# An antibody Fv against a YceI family protein

An arginine stands among the acidic side chains on one face of our target, a YceI family protein from Sphingobacteriaceae, possibly a single domain of it. The site is mostly beta strand, with loops at its edge. Every structure and outcome here is computed, and none has been tested by experiment.

The target: MNFWKIDPPHSAIHFKVKHMLIATVTGLFTKFKGTVESTNGANFEDSRAEISIETNSVYTNETYRDDHLRSPEFFDAEKFPNITFSSTSLIKTKNENHFLLSGNLTIKGITKEVKLTAIYGGSVEDNGQLKAGFEVTGTISRKAFDLTYNPLMEAGGMVVSENVDILANIELVKA

The starting antibody: VH: QVQLQESGPGLVKPSETLSLTCTVSGYSITSGGSWNWIRQPFGKGLEWMGYINAADIVSFNPSLKNRVTISRDTSKNQFSLKLSSVTAADTAVYYCARSGFRRGFDYWGQGTTVTVSS VL: DIQMTQSPSSLSASVGDRVTITCRASQDINKYLNWYQQKPGKAPKLLIYYADKLQSGVPSRFSGSGSGTDYTFTISSLQPEDIATYFCQQGFAPPYTFGGGTKLEIK

Computed backbone of the complex, before any changes:
């Protein structure tokens, strides 16, 4: 059995939304942790990933917006301190190193199955430690997780897109 | 080899918090695995309560209605259970156990009986 | 929650007999099914994991099989020390759940 931990300094979890259909607002979460258990070395097809993201670590480079995102009107970070993901499958596609990553995403206490694309970046040994890289992308619905704006949006009342694009760059270190 | 040992009070009053500690030897709780609490009421089946894994990620049985907290003290190689607002229905033998993906619960403590009574 | 239905609830057999216990999951658990032995006053002991893999140090008379929702545990030739209660358990999705147990006695 092979146990891997996310290396947070070499990893990033981002989200993007469209603003007025002409601009992209990008945010990230600065605090997260995760593990992957695999049965066969760096063969991740037979594995379980668990990710926990500290909700209050949301960052969009605008303090007022970040405070609103933490508030009960959005994430309600005090009541729901973590966003979590638990994988159920990782399946090869026809494209080399591309996988369909399925799992249960929980935001604001609401759990939905999501299907994401994971691109395996390979493995290297560095100072006796085995490391592996993944780029994970996908799209989720804000409203499916009760993540709705009130009419007085922080971005000046402008329309924010329903879909949120996720990009996570993950480096794993074998324990 | 890997050994787990439960410790804590055997008697807890109703409405109070049950608190147990599992001491692990022969394996570091930060090196791998998931570190579980499982209970068994007398004459009944086994109930998984939750775990904390080697990276401090937790998972809890929703049937316990958010009464469960699991934490760890890595300097002592221990992990702990708190179960709040106990009733007579929480009287059971409590086990700590290690698990891994596809591996089941491969190492168990010997169990400790906790009775909830006035 | 995934319910695990285990049968029979009790079983009496003679030394040397072949013993079979079954476990049915309320949904497909993709072979994430484990079997445990529990003797009175003792913690459970893992015998079989991932439906059919024998845990290290477990005698080869114990075996498991199955897929999907239906799983079987077998003792090929019952020994006196096999008196115990046996449990199945799914490891597919939390909450991880156990079967109701099978109490095995020797005639």
């Amino acid at each position: 059995m092979n146990f891997w931990k996310i290396d947070p300094p070499h990893s990033a979890i981002h989200f993007k939304v469209k603003h007025m259909l002409i601009a992209t607002v990008t945010g990230l979460f600065t605090k997260f942790k995760g593990t992957v258990e695999s049965t066969n070395g760096a063969n991740f097809e037979d594995s379980r990933a668990e990710i926990s993201i500290e909700t209050n670590s949301v960052y969009t480079n605008e303090t007022y917006r970040d405070d609103h995102l933490r508030s009960p009107e959005f994430f309600d970070a005090e009541k729901f301190p973590n966003i979590t993901f638990s994988s159920t499958s990782l399946i090869k596609t026809k494209n080399e190193n591309h996988f369909l990553l399925s799992g249960n995403l929980t935001i604001k206490g609401i759990t939905k199955e999501v299907k994401l694309t994971a691109i395996y970046g390979g493995s290297v040994e560095d100072n006796g430690q085995l490391k592996a890289g993944f780029e994970v992308t996908g799209t989720i619905s804000r409203k499916a997780f009760d993540l709705t704006y009130n009419p007085l949006m922080e971005a000046g009342g402008m329309v924010v897109s329903e879909n949120v694009d996720i990009l996570a760059n993950i480096e794993l270190v074998k324990a | 080899q890997v050994q787990l040992q439960e410790s804590g009070p055997g008697l807890v009053k109703p409405s109070e918090t049950l608190s147990l500690t599992c001491t692990v030897s022969g394996y570091s709780i930060t090196s791998g695995g998931s570190w579980n609490w499982i209970r068994q009421p007398f004459g009944k089946g086994l109930e998984w309560m939750g775990y904390i894994n080697a990276a401090d990620i937790v998972s809890f049985n929703p049937s316990l209605k958010n009464r469960v907290t699991i934490s760890r003290d890595t300097s002592k190689n221990q992990f702990s259970l708190k179960l709040s607002s106990v009733t007579a229905a929480d009287t059971a033998v409590y086990y700590c156990a290690r698990s891994g993906f596809r591996r089941g619960f491969d190492y168990w403590g010997q169990g400790t009986t906790v009775t909830v009574s006035s | 929650d995934i319910q695990m239905t285990q049968s029979p609830s009790s079983l009496s057999a003679s030394v040397g007999d072949r013993v079979t216990i079954t476990c049915r999951a309320s949904q497909d658990i993709n072979k994430y099914l484990n079997w445990y032995q529990q003797k009175p006053g003792k913690a459970p002991k893992l015998l079989i994991y991932y439906a059919d893999k024998l845990q290290s140090g477990v005698p080869s008379r114990f075996s498991g099989s199955g897929s999907g929702t239906d799983y079987t545990f077998t003792i090929s030739s019952l020994q006196p020390e096999d008196i115990a209660t046996y449990f199945c358990q799914q490891g597919f999705a939390p909450p991880y759940t156990f079967g109701g147990g099978t109490k095995l006695e020797i005639k």

Numbering runs sequentially along each chain, without an antibody numbering scheme. That arginine is target R48, initially hydrogen-bonded to light Y96 and the backbone of light G91. Heavy CDR-H2 lies across target F3, K5, K33, T35 and E50, while CDR-H3 reaches target M1, E37 and D46. Each round modifies the running best.

## Heavy CDR-H3 and the target's loops

We begin with heavy R102->L, replacing an arginine that forms a salt bridge with target D46. Provided this leucine is present, the binder's predicted hold on the target loosens sharply. No reliable pose emerges, so we have no new contacts to read. Perhaps a hydrophobic side chain is ill suited to this acidic spot. The arginine stays.

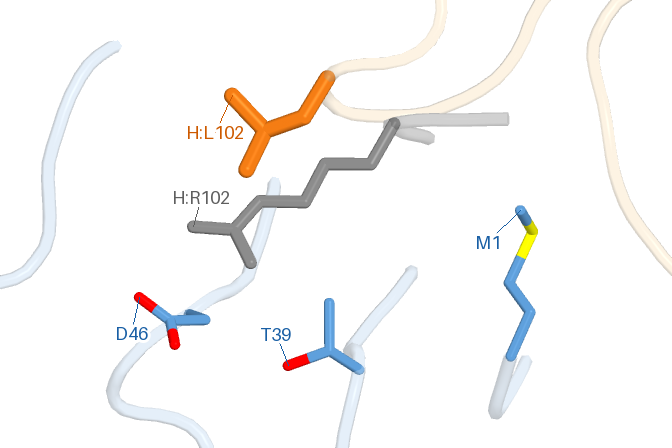
Heavy R102->L beside target M1, T39 and D46, with the old side chain gray, the new one orange and target residues blue. Here and below, any dashes link polar atoms that lie close in one sampled model; the description keeps to bonds found in a majority of the models.

Next is heavy G100->R, where the glycine grazes target E37. The complex bearing this change is likely no different in strength from the running best. The arginine lies against target M1, apparently for little net gain, and we keep glycine.

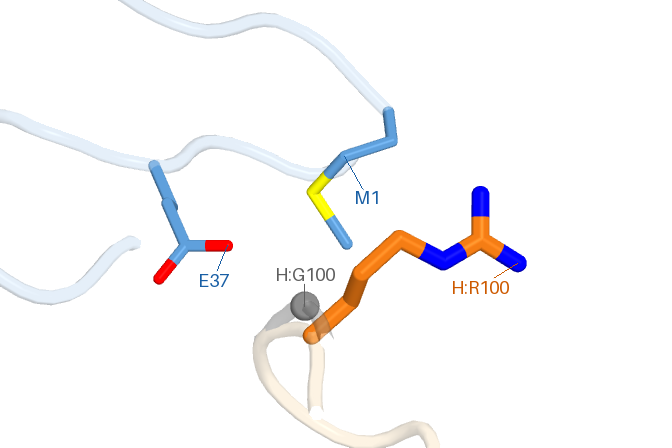
Heavy G100->R with target M1 and E37.

## Heavy CDR-H1

Heavy G33->M adds a long side chain to a residue that only brushes target F3. Bottom line: predicted binding unaffected. Methionine just reaches target E37, seemingly finding nothing to nestle into, and is not kept.

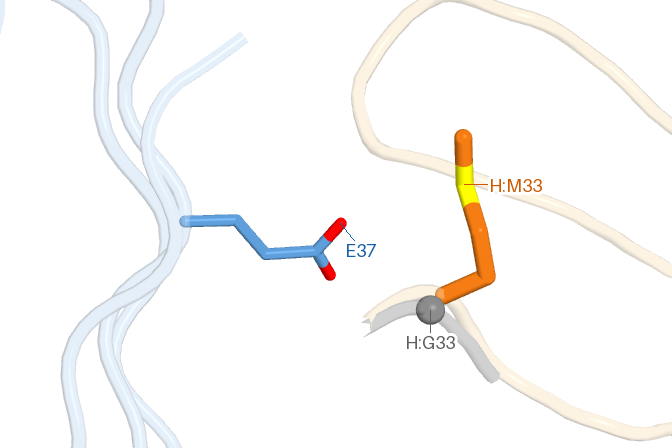
Heavy G33->M with target E37.

Heavy G33->S puts a small polar group at the same position near target F3. Introduced into this binder, it has no appreciable effect on predicted binding. Serine also skims target E37, suggesting that side chains here contribute little. Glycine remains.

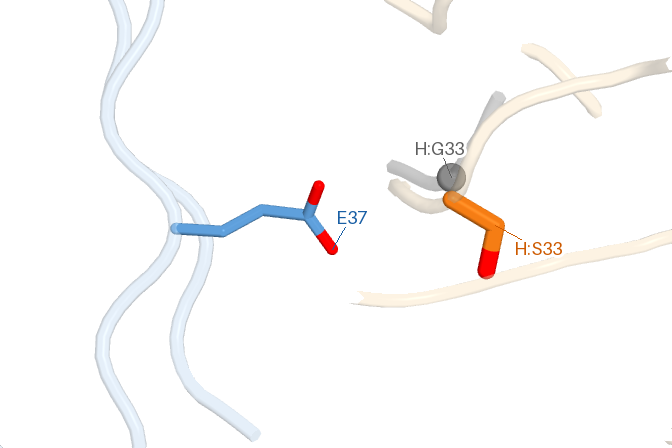
Heavy G33->S with target E37.

Now heavy S31->F, at a serine in glancing contact with target F3 and A175. With phenylalanine present, the binder's hold is expected to loosen. The ring makes the same faint contacts, so they don't explain the loss. We set it aside.

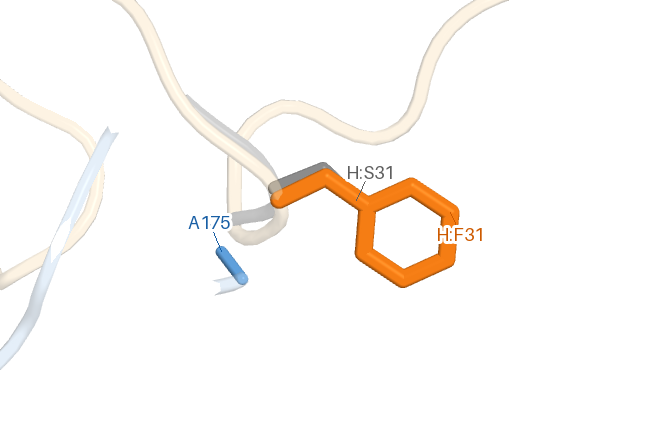
Heavy S31->F with target A175.

## Light CDR-L3 and the heavy loops

This round combines heavy S31->D, again on the fringe of target F3 and A175, with light P94->K, where proline has no lasting target contact. The resulting complex is likely tighter than with the running best. The aspartate remains peripheral, while the lysine forms a salt bridge with target E50 and a hydrogen bond to target S86. That charge pairing is a plausible cause, but neither change is tested alone. Both go forward.

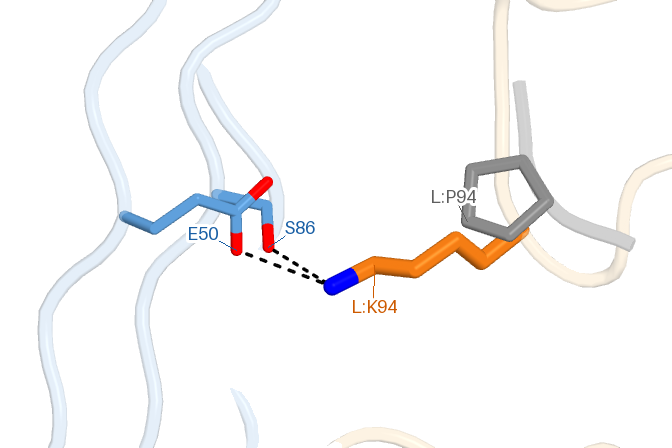
Light P94->K with target E50 and S86.

Then come heavy G100->P, next to target E37, and light K94->N, replacing the partner of target E50 and S86. Bottom line on the pair: much poorer predicted binding.

The pose shifts. Proline scarcely meets target M1, and asparagine only skirts target R48, E50, S86 and N104. Heavy F101 loses its backbone hydrogen bond to target E37, and heavy R102 approaches the like charge of target R48. The lost salt bridge, a stiffened loop or both could be responsible. Neither change is kept.

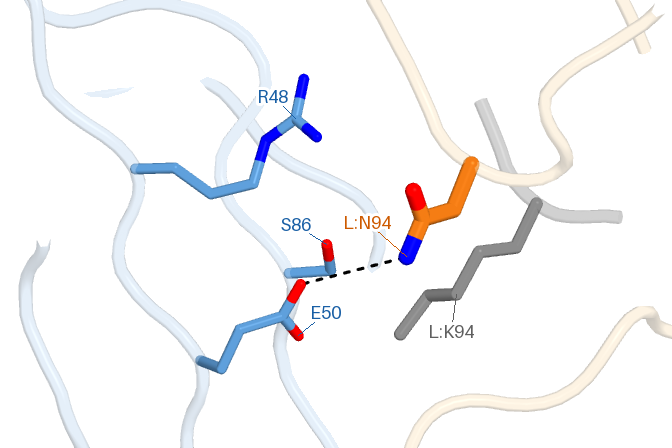
Light K94->N with target R48, E50 and S86.

Heavy D31->W revisits the position that brushes target F3 and A175. In this binder, tryptophan is predicted to impair binding. Again the contacts are unchanged and offer no explanation, though both aromatics may leave hydrophobic surface exposed. Aspartate stays.

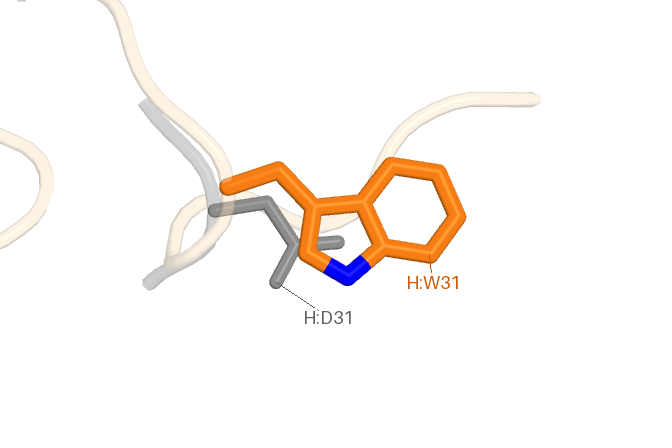
Heavy D31->W, with no target residue near enough to draw.

Heavy S34->G removes a side chain in marginal contact with target E37. Provided glycine is there, the modelled grip holds. The contact disappears, so it probably matters little. The running best keeps serine.

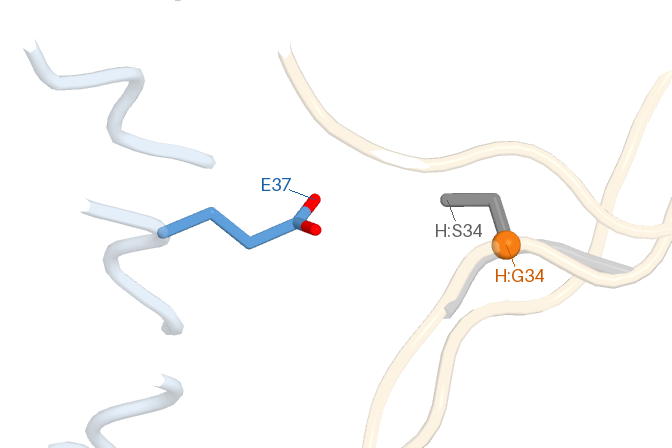
Heavy S34->G with target E37.

## Around target R48 and E37

Light Y96->Q replaces a tyrosine that hydrogen-bonds to target R48. This complex is likely about as tight as with the running best. Glutamine makes no persistent contact, so the bond appears dispensable, perhaps because light-chain backbone also engages that arginine. We retain tyrosine.

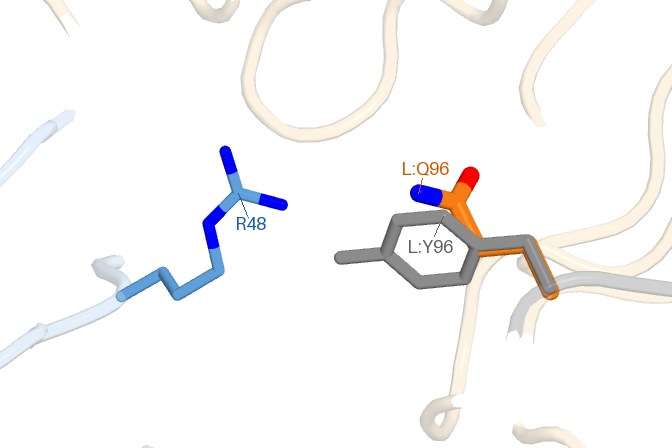
Light Y96->Q with target R48.

Heavy F101->G removes a ring that rests against target M1, E37, T39, D46, S47 and R48, from a residue whose backbone hydrogen-bonds to target E37. Bottom line: improved predicted binding.

Glycine only grazes target E37 and R48, but its surroundings rearrange. The heavy G33 backbone now hydrogen-bonds to target E37, heavy R102 to the backbone of target E45, and light N30 to the backbone of target T88. Meanwhile, heavy D56 loses its salt bridge with target K33, and heavy R102 its bridge with target D46, so neither looks essential. The ring may have been crowding a largely polar patch and keeping other loops from settling. This glycine goes forward.

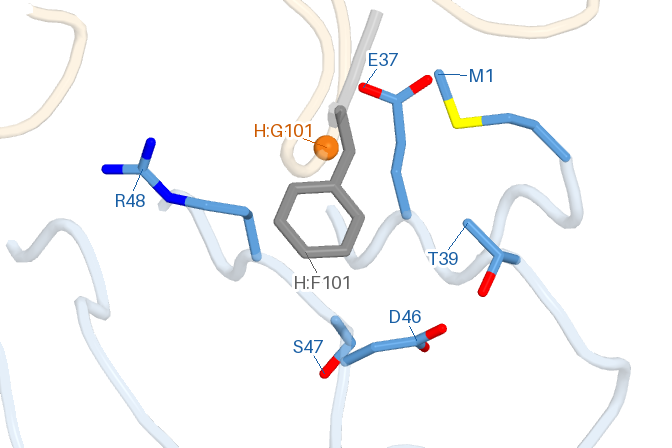
Heavy F101->G with target M1, E37, T39, D46, S47 and R48.

We return to heavy G100->R, where the glycine now brushes target M1 and E37. Introduced into the current binder, it is predicted to improve binding. Arginine again lies against target M1. The light F92 backbone gains a hydrogen bond to target N104, while heavy R102 loses its bond to target E45.

Why would a previously neutral change help? Removing the neighboring ring may have made room, although heavy 31 and light 94 also differ now. The arginine joins the running best.

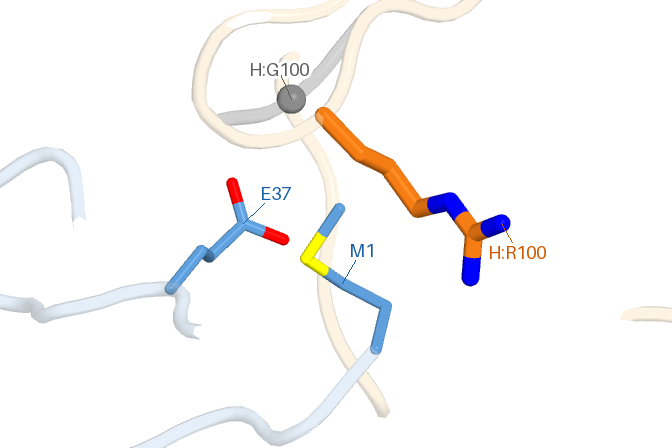
Heavy G100->R with target M1 and E37.

## Light CDR-L3 near target N104

Here we pair light F92->Y with light A93->S. The phenylalanine rests on target T88, with backbone hydrogen bonds to target R48 and N104, and the alanine just touches target N104. With both changes present, the expected hold stays about the same.

Tyrosine keeps those contacts, packs against target N104 and hydrogen-bonds to target E113, while serine skims target N104 and T111. Heavy R102 regains its interactions with target E45 and D46. The added bonds may merely replace bonds to water. Neither change is adopted.

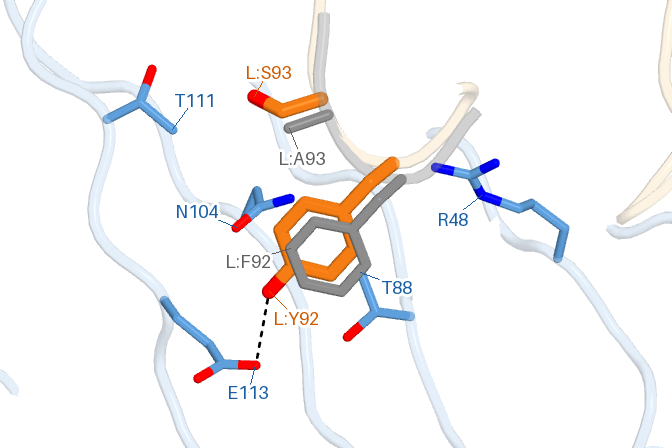
Light F92->Y and A93->S with target R48, T88, N104, T111 and E113.

Light A93->G trims the residue at the edge of target N104. The complex is likely neither tighter nor looser than with the running best. Glycine keeps the faint contact, and light K94 recovers a hydrogen bond to target S86. The methyl group seems unimportant, and alanine stays.

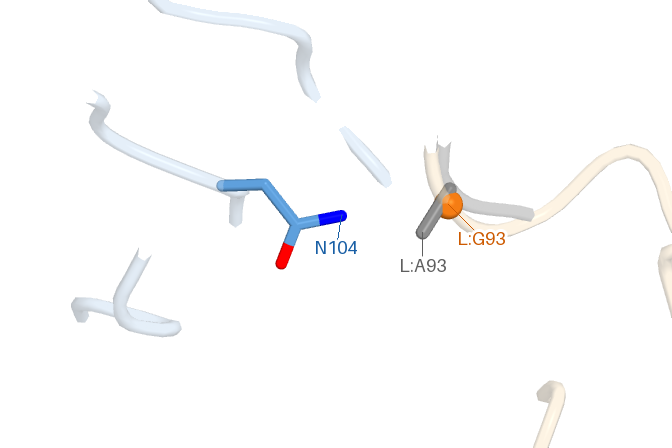
Light A93->G with target N104.

## The whole interface

The best design overall carries heavy S31->D, G100->R and F101->G with light P94->K. Its interface is confidently modelled, and it is predicted to bind far better than the starting antibody.

Its sequence: VH: QVQLQESGPGLVKPSETLSLTCTVSGYSITDGGSWNWIRQPFGKGLEWMGYINAADIVSFNPSLKNRVTISRDTSKNQFSLKLSSVTAADTAVYYCARSRGRRGFDYWGQGTTVTVSS VL: DIQMTQSPSSLSASVGDRVTITCRASQDINKYLNWYQQKPGKAPKLLIYYADKLQSGVPSRFSGSGSGTDYTFTISSLQPEDIATYFCQQGFAKPYTFGGGTKLEIK

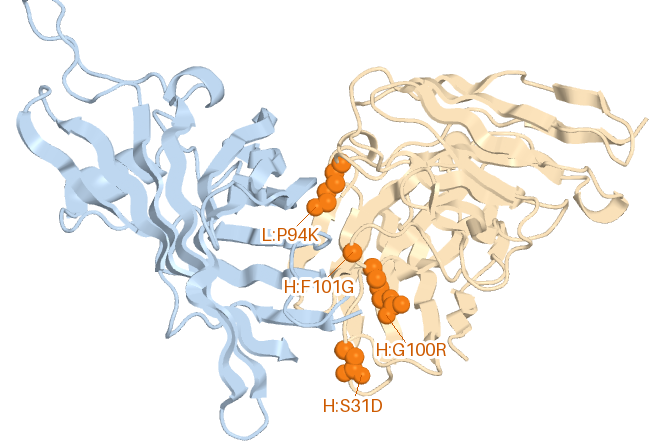
The final complex, target pale blue and binder pale orange, with side chains that differ from the start as orange spheres.

So what does this target want? The predictions favor a compact glycine at heavy 101, whose backbone joins that of heavy G33 in hydrogen-bonding to target E37. Alongside it, they favor arginine at heavy 100 against target M1, and arginine over leucine at heavy 102 near target D46. Lysine at light 94 complements target E50, though its benefit is seen only together with heavy D31.

The rest of the modelled interface relies on positions left as they began. Heavy Y51 and N53 offer hydrogen bonds to target E50 and T35, while heavy A54, A55 and I57 supply aliphatic packing on the strands. Light G91 and F92 meet target R48 through their backbones, and light N30 and Y32 bond to the backbone of target T88.

The predictions argue against aromatics at heavy 31, a bulky ring at heavy 101, and the combination of proline at heavy 100 with asparagine at light 94. Extra contacts alone do not guarantee a gain, and a neutral change can be worth retrying once its neighbors have changed.